Designing a minibinder against a lytic transglycosylase

The target is a lytic transglycosylase domain-containing protein from the Burkholderia cepacia complex.

Target sequence: MWIRFLSVWLTATFLVVQPRAALADCFDDAASFHHVNPVILRAIAIVESGGKTDATNRNSNGSVDYGMMQINSIHLPSLARYGIGKADLYNGCKSVYLGAWILRRSIDRYGNTWEAVGTYNSSTPVYRDRYAAKIKAMVNRLLTQGNGDQK

Starting binder: MSEEFSDRFMMAVQIVLGSGPNPSEKDIEKLEAAMKEAESLSPEDRERVKEVARRAFKNNPRVRKRLGL

Here is the predicted structure of the unmutated complex.
């Protein structure tokens, strides 16, 4: 699965000479770097923010979600130790890399499951499972609308 | 290699990757600092750090030059 995406992108890179190929490479590159599914990563961006890099949303528990991947403020103390600040969370491709990193840690903890995808949003079962269903639905839309690729 | 250093190094790498072809001086300096800190690691861990950076910046010679790679 992961090796096949590299082959596809090499071919597509030669066929596409457009600035938007760099954004497509960003999701694929971040997914490859963190060993996560790039379609899931795109689905998260759409569900979380509609792809908007300036999104900011306050949660009922007082935490805040920042940027395209809606990185939660609970991560700010550990990110600050690495010199990564709130402004970085509003950068589109940095947000994608950090979102992929969060997803990877969930998969490492809970397995390669839709449950792990749901923990991107919440560890509370009802909210976790609702979110996983939203991401799964968006993945199905992306696979039927955008790629046209065969399995 | 400590988990704290590994996380700090990987954060520095991915932030520079996320910056595209022209990362800010601030982001490059954090990566350079992590590469310098890696000099005190075992020879095996030092080579692992370099290999990750070589792969990550395969298509960015400006960043590789800054890292001495």
């Amino acid at each position: 699965m992961w090796i096949r995406f590299l082959s596809v992108w090499l071919t597509a890179t030669f066929l596409v000479v457009q600035p938007r190929a760099a954004l497509a490479d960003c999701f694929d590159d971040a997914a490859s770097f963190h060993h996560v599914n790039p379609v899931i990563l795109r689905a998260i961006a759409i569900v979380e923010s509609g792809g908007k890099t300036d999104a900011t949303n306050r949660n009922s528990n007082g935490s805040v979600d920042y940027g395209m991947m809606q990185i939660n403020s609970i991560h700010l103390p550990s990110l600050a130790r690495y010199g990564i600040g709130k402004a970085d969370l509003y950068n589109g491709c940095k947000s994608v890399y950090l979102g992929a990193w969060i997803l990877r840690r969930s998969i490492d903890r809970y397995g390669n499951t839709w449950e792990a995808v749901g923990t991107y949003n919440s560890s509370t079962p009802v909210y976790r499972d609702r979110y996983a269903a939203k991401i799964k639905a968006m993945v199905n839309r992306l696979l039927t609308q955008g790629n046209g690729d065969q399995k | 290699m400590s988990e704290e250093f590994s996380d700090r190094f990987m954060m520095a790498v991915q932030i520079v990757l996320g910056s595209g072809p022209n990362p800010s001086e601030k982001d490059i300096e954090k990566l350079e600092a992590a590469m310098k800190e890696a000099e005190s690691l075992s020879p095996e861990d030092r080579e692992r750090v370099k290999e990750v950076a070589r792969r990550a910046f395969k298509n960015n010679p400006r960043v590789r030059k800054r890292l001495g790679l």

All structures and binding effects described here are computed predictions, not measurements.

1. With the starting binder as the template, what do L17->I and K30->E do? L17, in the binder's first helix, rests against target F33 and Y97, while K30, in its second, hydrogen-bonds to the backbone of target G83. The pair is predicted to diminish binding greatly. No reliable pose emerges, so the fault could lie with the branched isoleucine, the reversed charge or both.

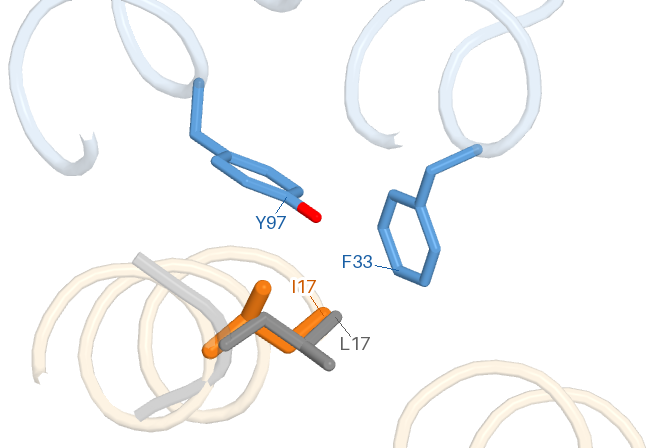
L17->I beside target F33 and Y97, with the old side chain in gray, the new one in orange and target residues in blue. Throughout, dashed lines are the polar contacts of just the one model drawn; the text follows the consensus of the predictions, so the two can differ.

2. What happens with E4->D and L17->A, which shorten the binder's salt-bridge partner for target R81 and the leucine against target F33 and Y97? The changes are predicted to be harmless but bring no gain, and the template stays. D4 has no lasting contact and A17 reaches only Y97, suggesting that neither the salt bridge nor the leucine's full bulk is essential.

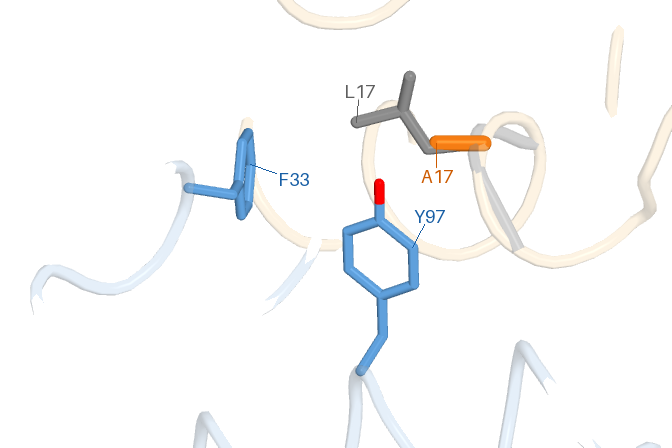
L17->A beside target F33 and Y97.

3. Binder E3 has no stable contact, whereas Q14 lies against target F33 and Y97 and hydrogen-bonds to H34. How do E3->R and Q14->Y fare? Together they are computed to be highly unfavorable. The binder cannot be placed with confidence. Tyrosine may not fit the glutamine's site, though this trial cannot separate the two changes.

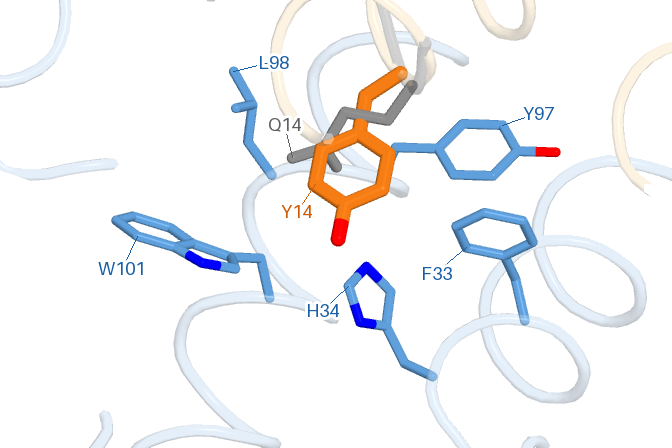
Q14->Y among target F33, H34, Y97, L98 and W101.

4. What follows from E4->S and S19->F, where E4 pairs with target R81 and S19 only grazes target K94? The combination is predicted to be very harmful, and it yields no dependable pose. Since trial 2 tolerates losing the salt bridge, the bulky ring at binder position 19 is the likelier cause.

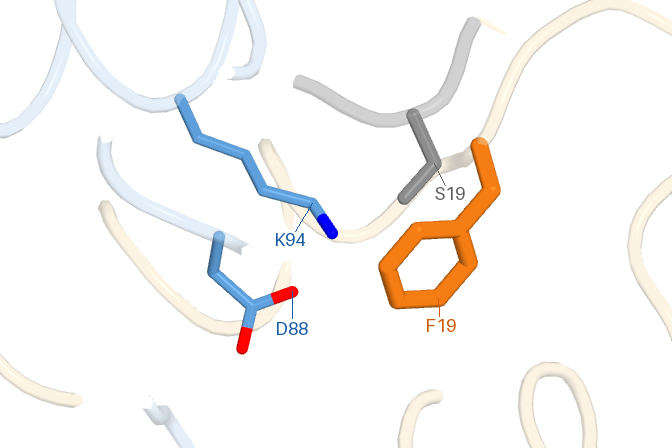
S19->F near target D88 and K94.

5. What does E4->R do alone, reversing the charge that pairs with target R81? Predicted binding is about the same, and the template is kept. Binder R4 finds no consistent partner on the target, which supports the idea that the original salt bridge contributes little.

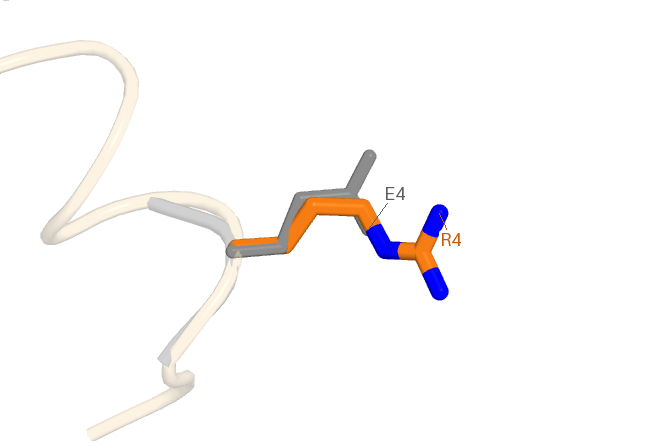
E4->R, with the old binder laid onto the new pose and no target residue close enough to draw.

6. Binder I15 nestles against target I84, K94 and L98, and L17 against F33 and Y97. What is the effect of I15->F with L17->A? They are predicted to diminish binding sharply. F15 keeps the isoleucine's partners and adds target D88, while A17 retains only Y97, so the contacts do not readily explain the loss. Alanine is tolerated in trial 2, which casts suspicion on the shape of the phenylalanine.

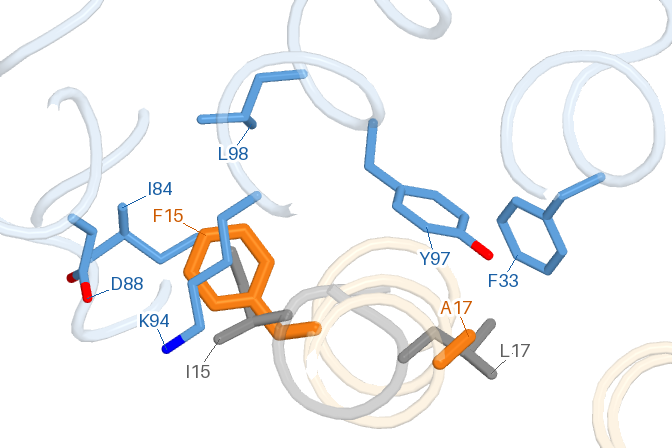
I15->F and L17->A with target F33, I84, D88, K94, Y97 and L98.

7. How does the binder respond to M10->F and G18->L, given that M10 leans on target F33 and G18 lightly brushes target N91, C93, K94 and Y97? The result is computed to be strongly unfavorable, with no trustworthy pose. Glycine may allow a close approach that leucine blocks, although the ring at position 10 could also interfere.

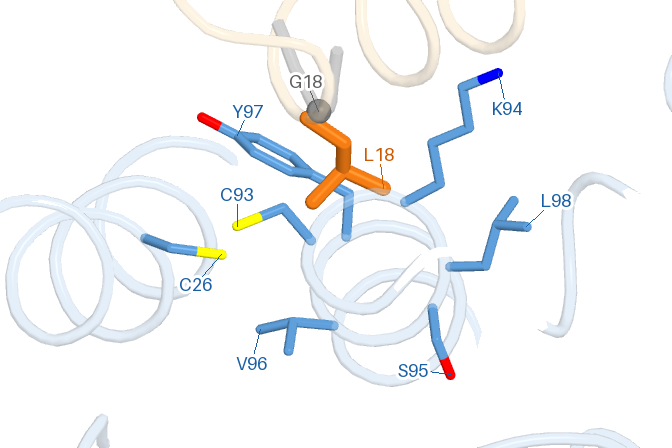
G18->L laid onto the earlier design's pose, near target residues including C93, K94, Y97 and L98.

8. What about G18->F with K30->Q, replacing that same glycine and the lysine bonded to target G83? This pair is predicted to be harmful. F18 lies against target K94, Y97 and L98, and Q30 trades G83 for Y82. Meanwhile binder M11 loses target I84, and binder I15 moves from K94 and L98 to Y82. The ring may gain contacts by displacing its neighbors, and the missing backbone bond may add to the cost.

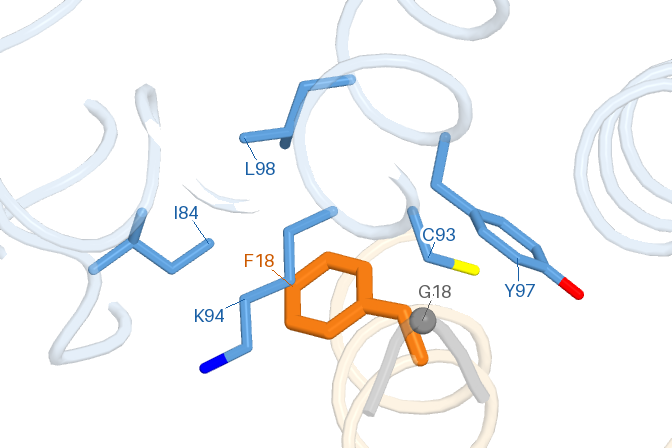
G18->F among target I84, C93, K94, Y97 and L98.

9. E4->S removes the acid paired with target R81, and Q14->A removes the amide bonded to target H34. What results? The changes are predicted to diminish binding severely. S4 makes no lasting contact, and A14 still touches target F33 and Y97 but lacks the hydrogen bond. Because position 4 tolerates other changes, losing the bond to H34 is the more plausible explanation.

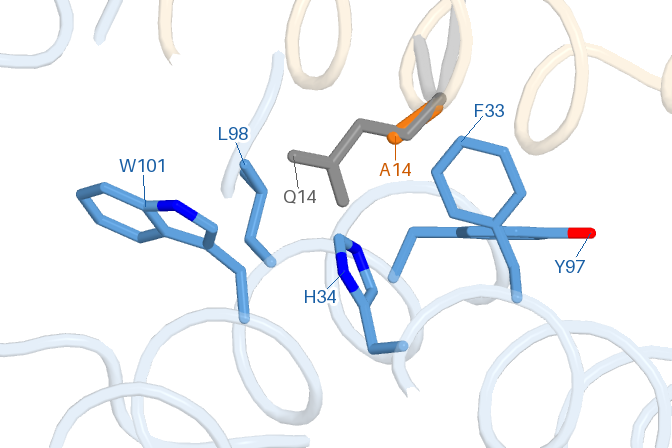
Q14->A with target F33, H34, Y97, L98 and W101.

10. How do E4->F and I15->A fare, enlarging the residue beside target R81 and trimming the one against target I84, K94 and L98? They are computed to be unfavorable. F4 settles against target R81 and Y82, but A15 only skims K94. The new packing probably fails to make up for the hydrophobic surface left uncovered at position 15.

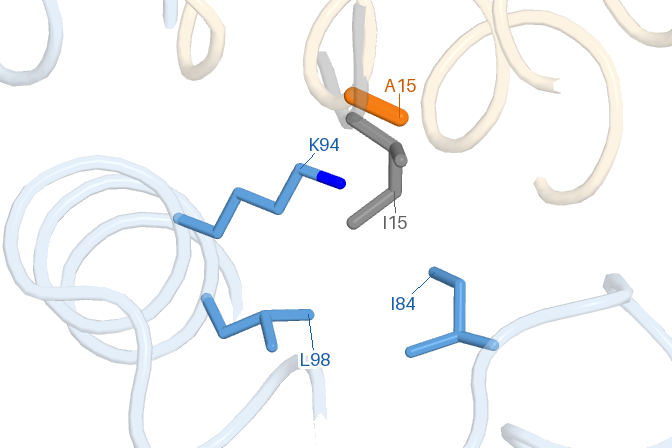
I15->A facing target I84, K94 and L98.

11. What does L17->E do on its own, putting an acid where leucine meets target F33 and Y97? It is predicted to be very harmful, and no convincing pose is found. Alanine is tolerated here, so the trouble is probably the carboxylate, which is costly to strip of water and poorly suited to aromatic faces.

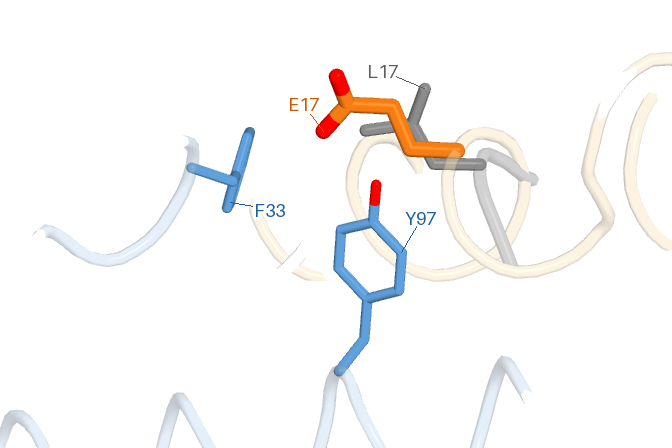
L17->E beside target F33 and Y97.

12. Binder M10 and Q14 both touch target F33, and Q14 also engages H34 and Y97. What comes of M10->R with Q14->R? The pair is computed to be highly unfavorable and leaves the binder's placement uncertain. Long, charged side chains may fit this largely aromatic surface badly at these positions, but neither change is isolated.

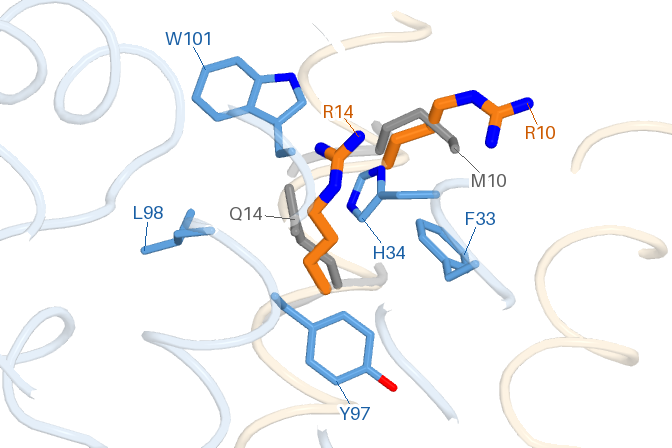
Q14->R and M10->R with target F33, H34, Y97, L98 and W101.

13. What happens when Q14->Y alone replaces the amide bonded to target H34? It is predicted to diminish binding greatly, again without a reliable pose. This change is therefore enough to account for trial 3. The ring is probably too large and rigid to reproduce the hydrogen bond beside target F33 and Y97.

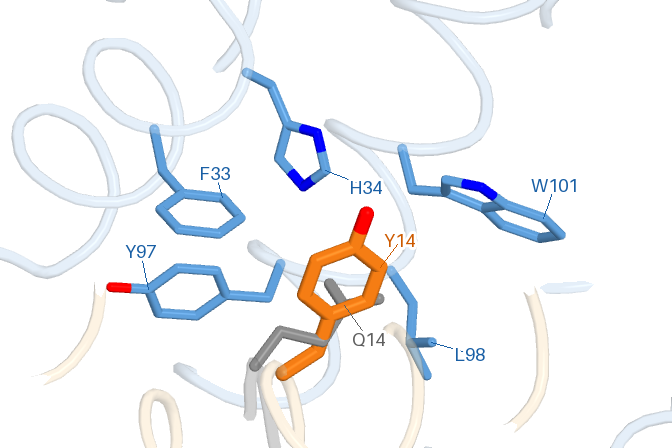
Q14->Y surrounded by target F33, H34, Y97, L98 and W101.

14. How do L17->K and S19->G fare, changing the leucine against target F33 and Y97 and the serine that grazes target K94? They are predicted to boost binding, and both enter the template. K17 keeps both aromatic partners, and G19 still just brushes K94. Lysine's carbon chain can pack while its positive tip may suit the rings, unlike glutamate's negative one. Glycine may also ease the end of the helix, so the credit cannot be assigned.

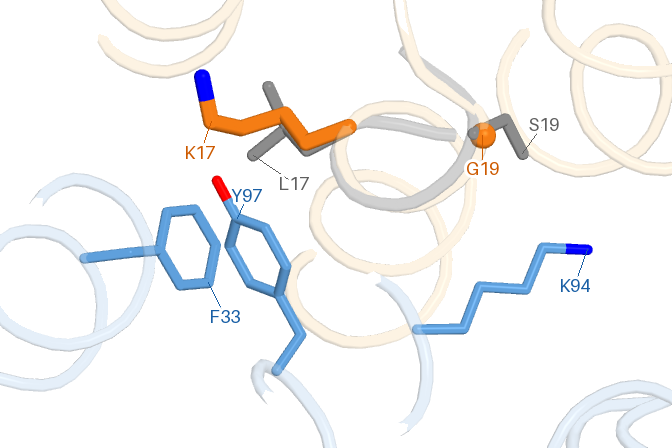
L17->K and S19->G with target F33, K94 and Y97.

15. Binder R8 lies against target Y82. What does R8->K do? The change is computed to be neutral and is not carried forward. K8 touches the same tyrosine, suggesting that either long, positive side chain can serve.

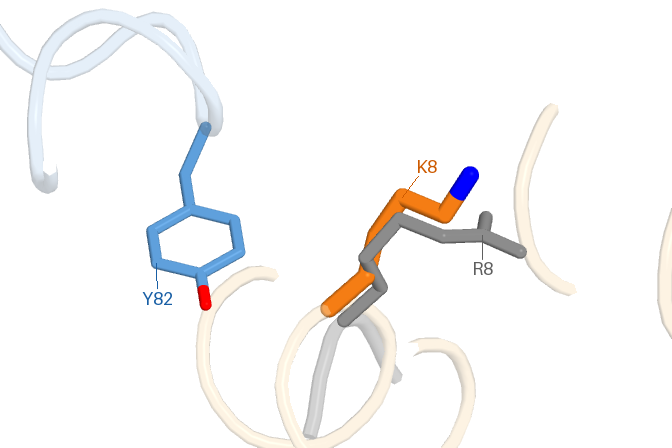
R8->K beside target Y82.

16. In the template's second helix, K26 lightly touches target G83 and D88, and K30 rests on G83. What do K26->E and K30->R bring? The pair is predicted to be helpful and joins the template. E26 has no stable contact, while R30 both rests on G83 and hydrogen-bonds to its backbone. Arginine may hold this target loop better, although the charge reversal at position 26 could also contribute.

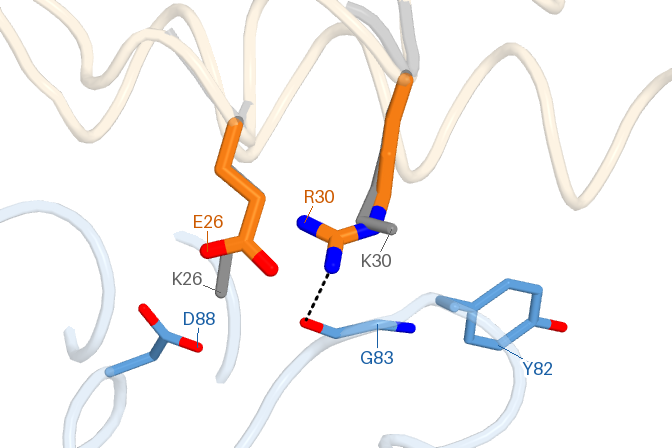
K30->R and K26->E near target Y82, G83 and D88.

17. What is the effect of Q14->N, which shortens by one carbon the side chain meeting target F33, H34 and Y97? It is computed to be favorable and becomes part of the template. N14 keeps the bond to H34 and lies against Y97 and L98 as the pose shifts. Binder D7 gains target W101 and regains a salt bridge to R105, and binder R8 reaches target S78. In exchange, binder M10 leaves target F33, and M11 leaves Y82 and I84. The shorter amide may let the helix seat better.

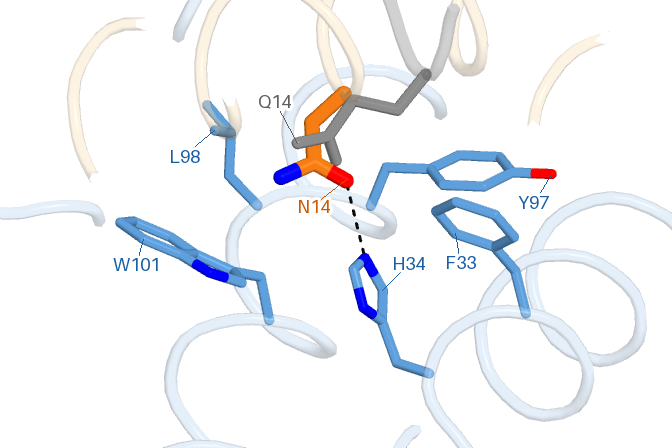
Q14->N among target F33, H34, Y97, L98 and W101.

18. Binder E4 now has no lasting target contact. What does removing its charge with E4->Q do? The change is predicted to be harmless, with no benefit, so the template stands. Q4 merely grazes target S78, as befits a position at the edge of the interface.

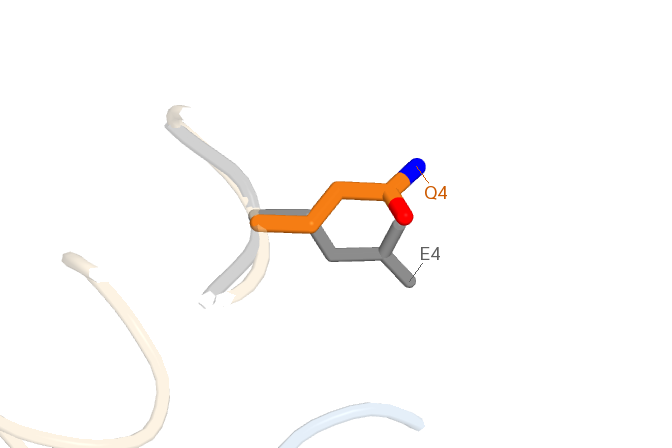
E4->Q, with no target residue close enough to draw.

The best design is the template from trial 17, carrying Q14->N, L17->K, S19->G, K26->E and K30->R. Together these changes are predicted to boost binding greatly over the start, and the interface is modelled with confidence.

Final binder: MSEEFSDRFMMAVNIVKGGGPNPSEEDIERLEAAMKEAESLSPEDRERVKEVARRAFKNNPRVRKRLGL

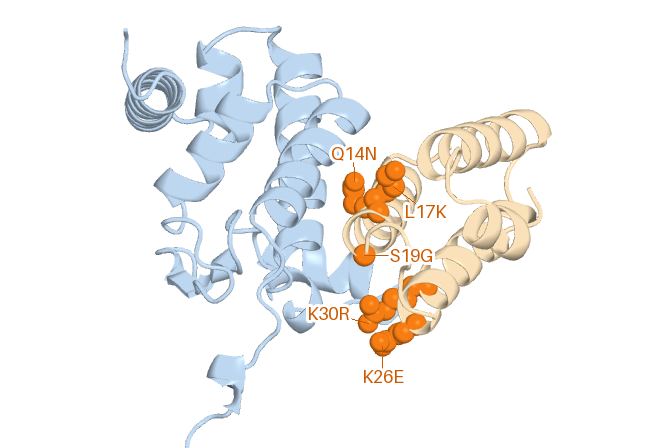
The final complex, with the target in pale blue, the binder in pale orange and side chains that differ from the start as orange spheres.

Against this target, the predictions favor a first helix that covers a largely aromatic and hydrophobic surface while hydrogen-bonding to target H34. Binder position 14 does best with an amide, preferably asparagine. Position 15 appears to suit isoleucine against target I84 and K94, and position 17 accepts leucine or lysine against F33 and Y97, with lysine favored alongside G19. Binder M11, never varied, lies against target H75, L79, L98 and W101, while binder E3 and D7 pair with target R105.

In the second helix, the predictions favor R30 together with E26. In the final model, R30 bonds to the backbone of target G83 and forms a salt bridge with D88. Binder position 4 is fairly permissive, and position 8 takes arginine or lysine. The predictions argue most directly against tyrosine at 14 and glutamate at 17. On the weaker evidence of paired changes, they also favor keeping M10 and I15 and avoiding bulky side chains at 18 and 19.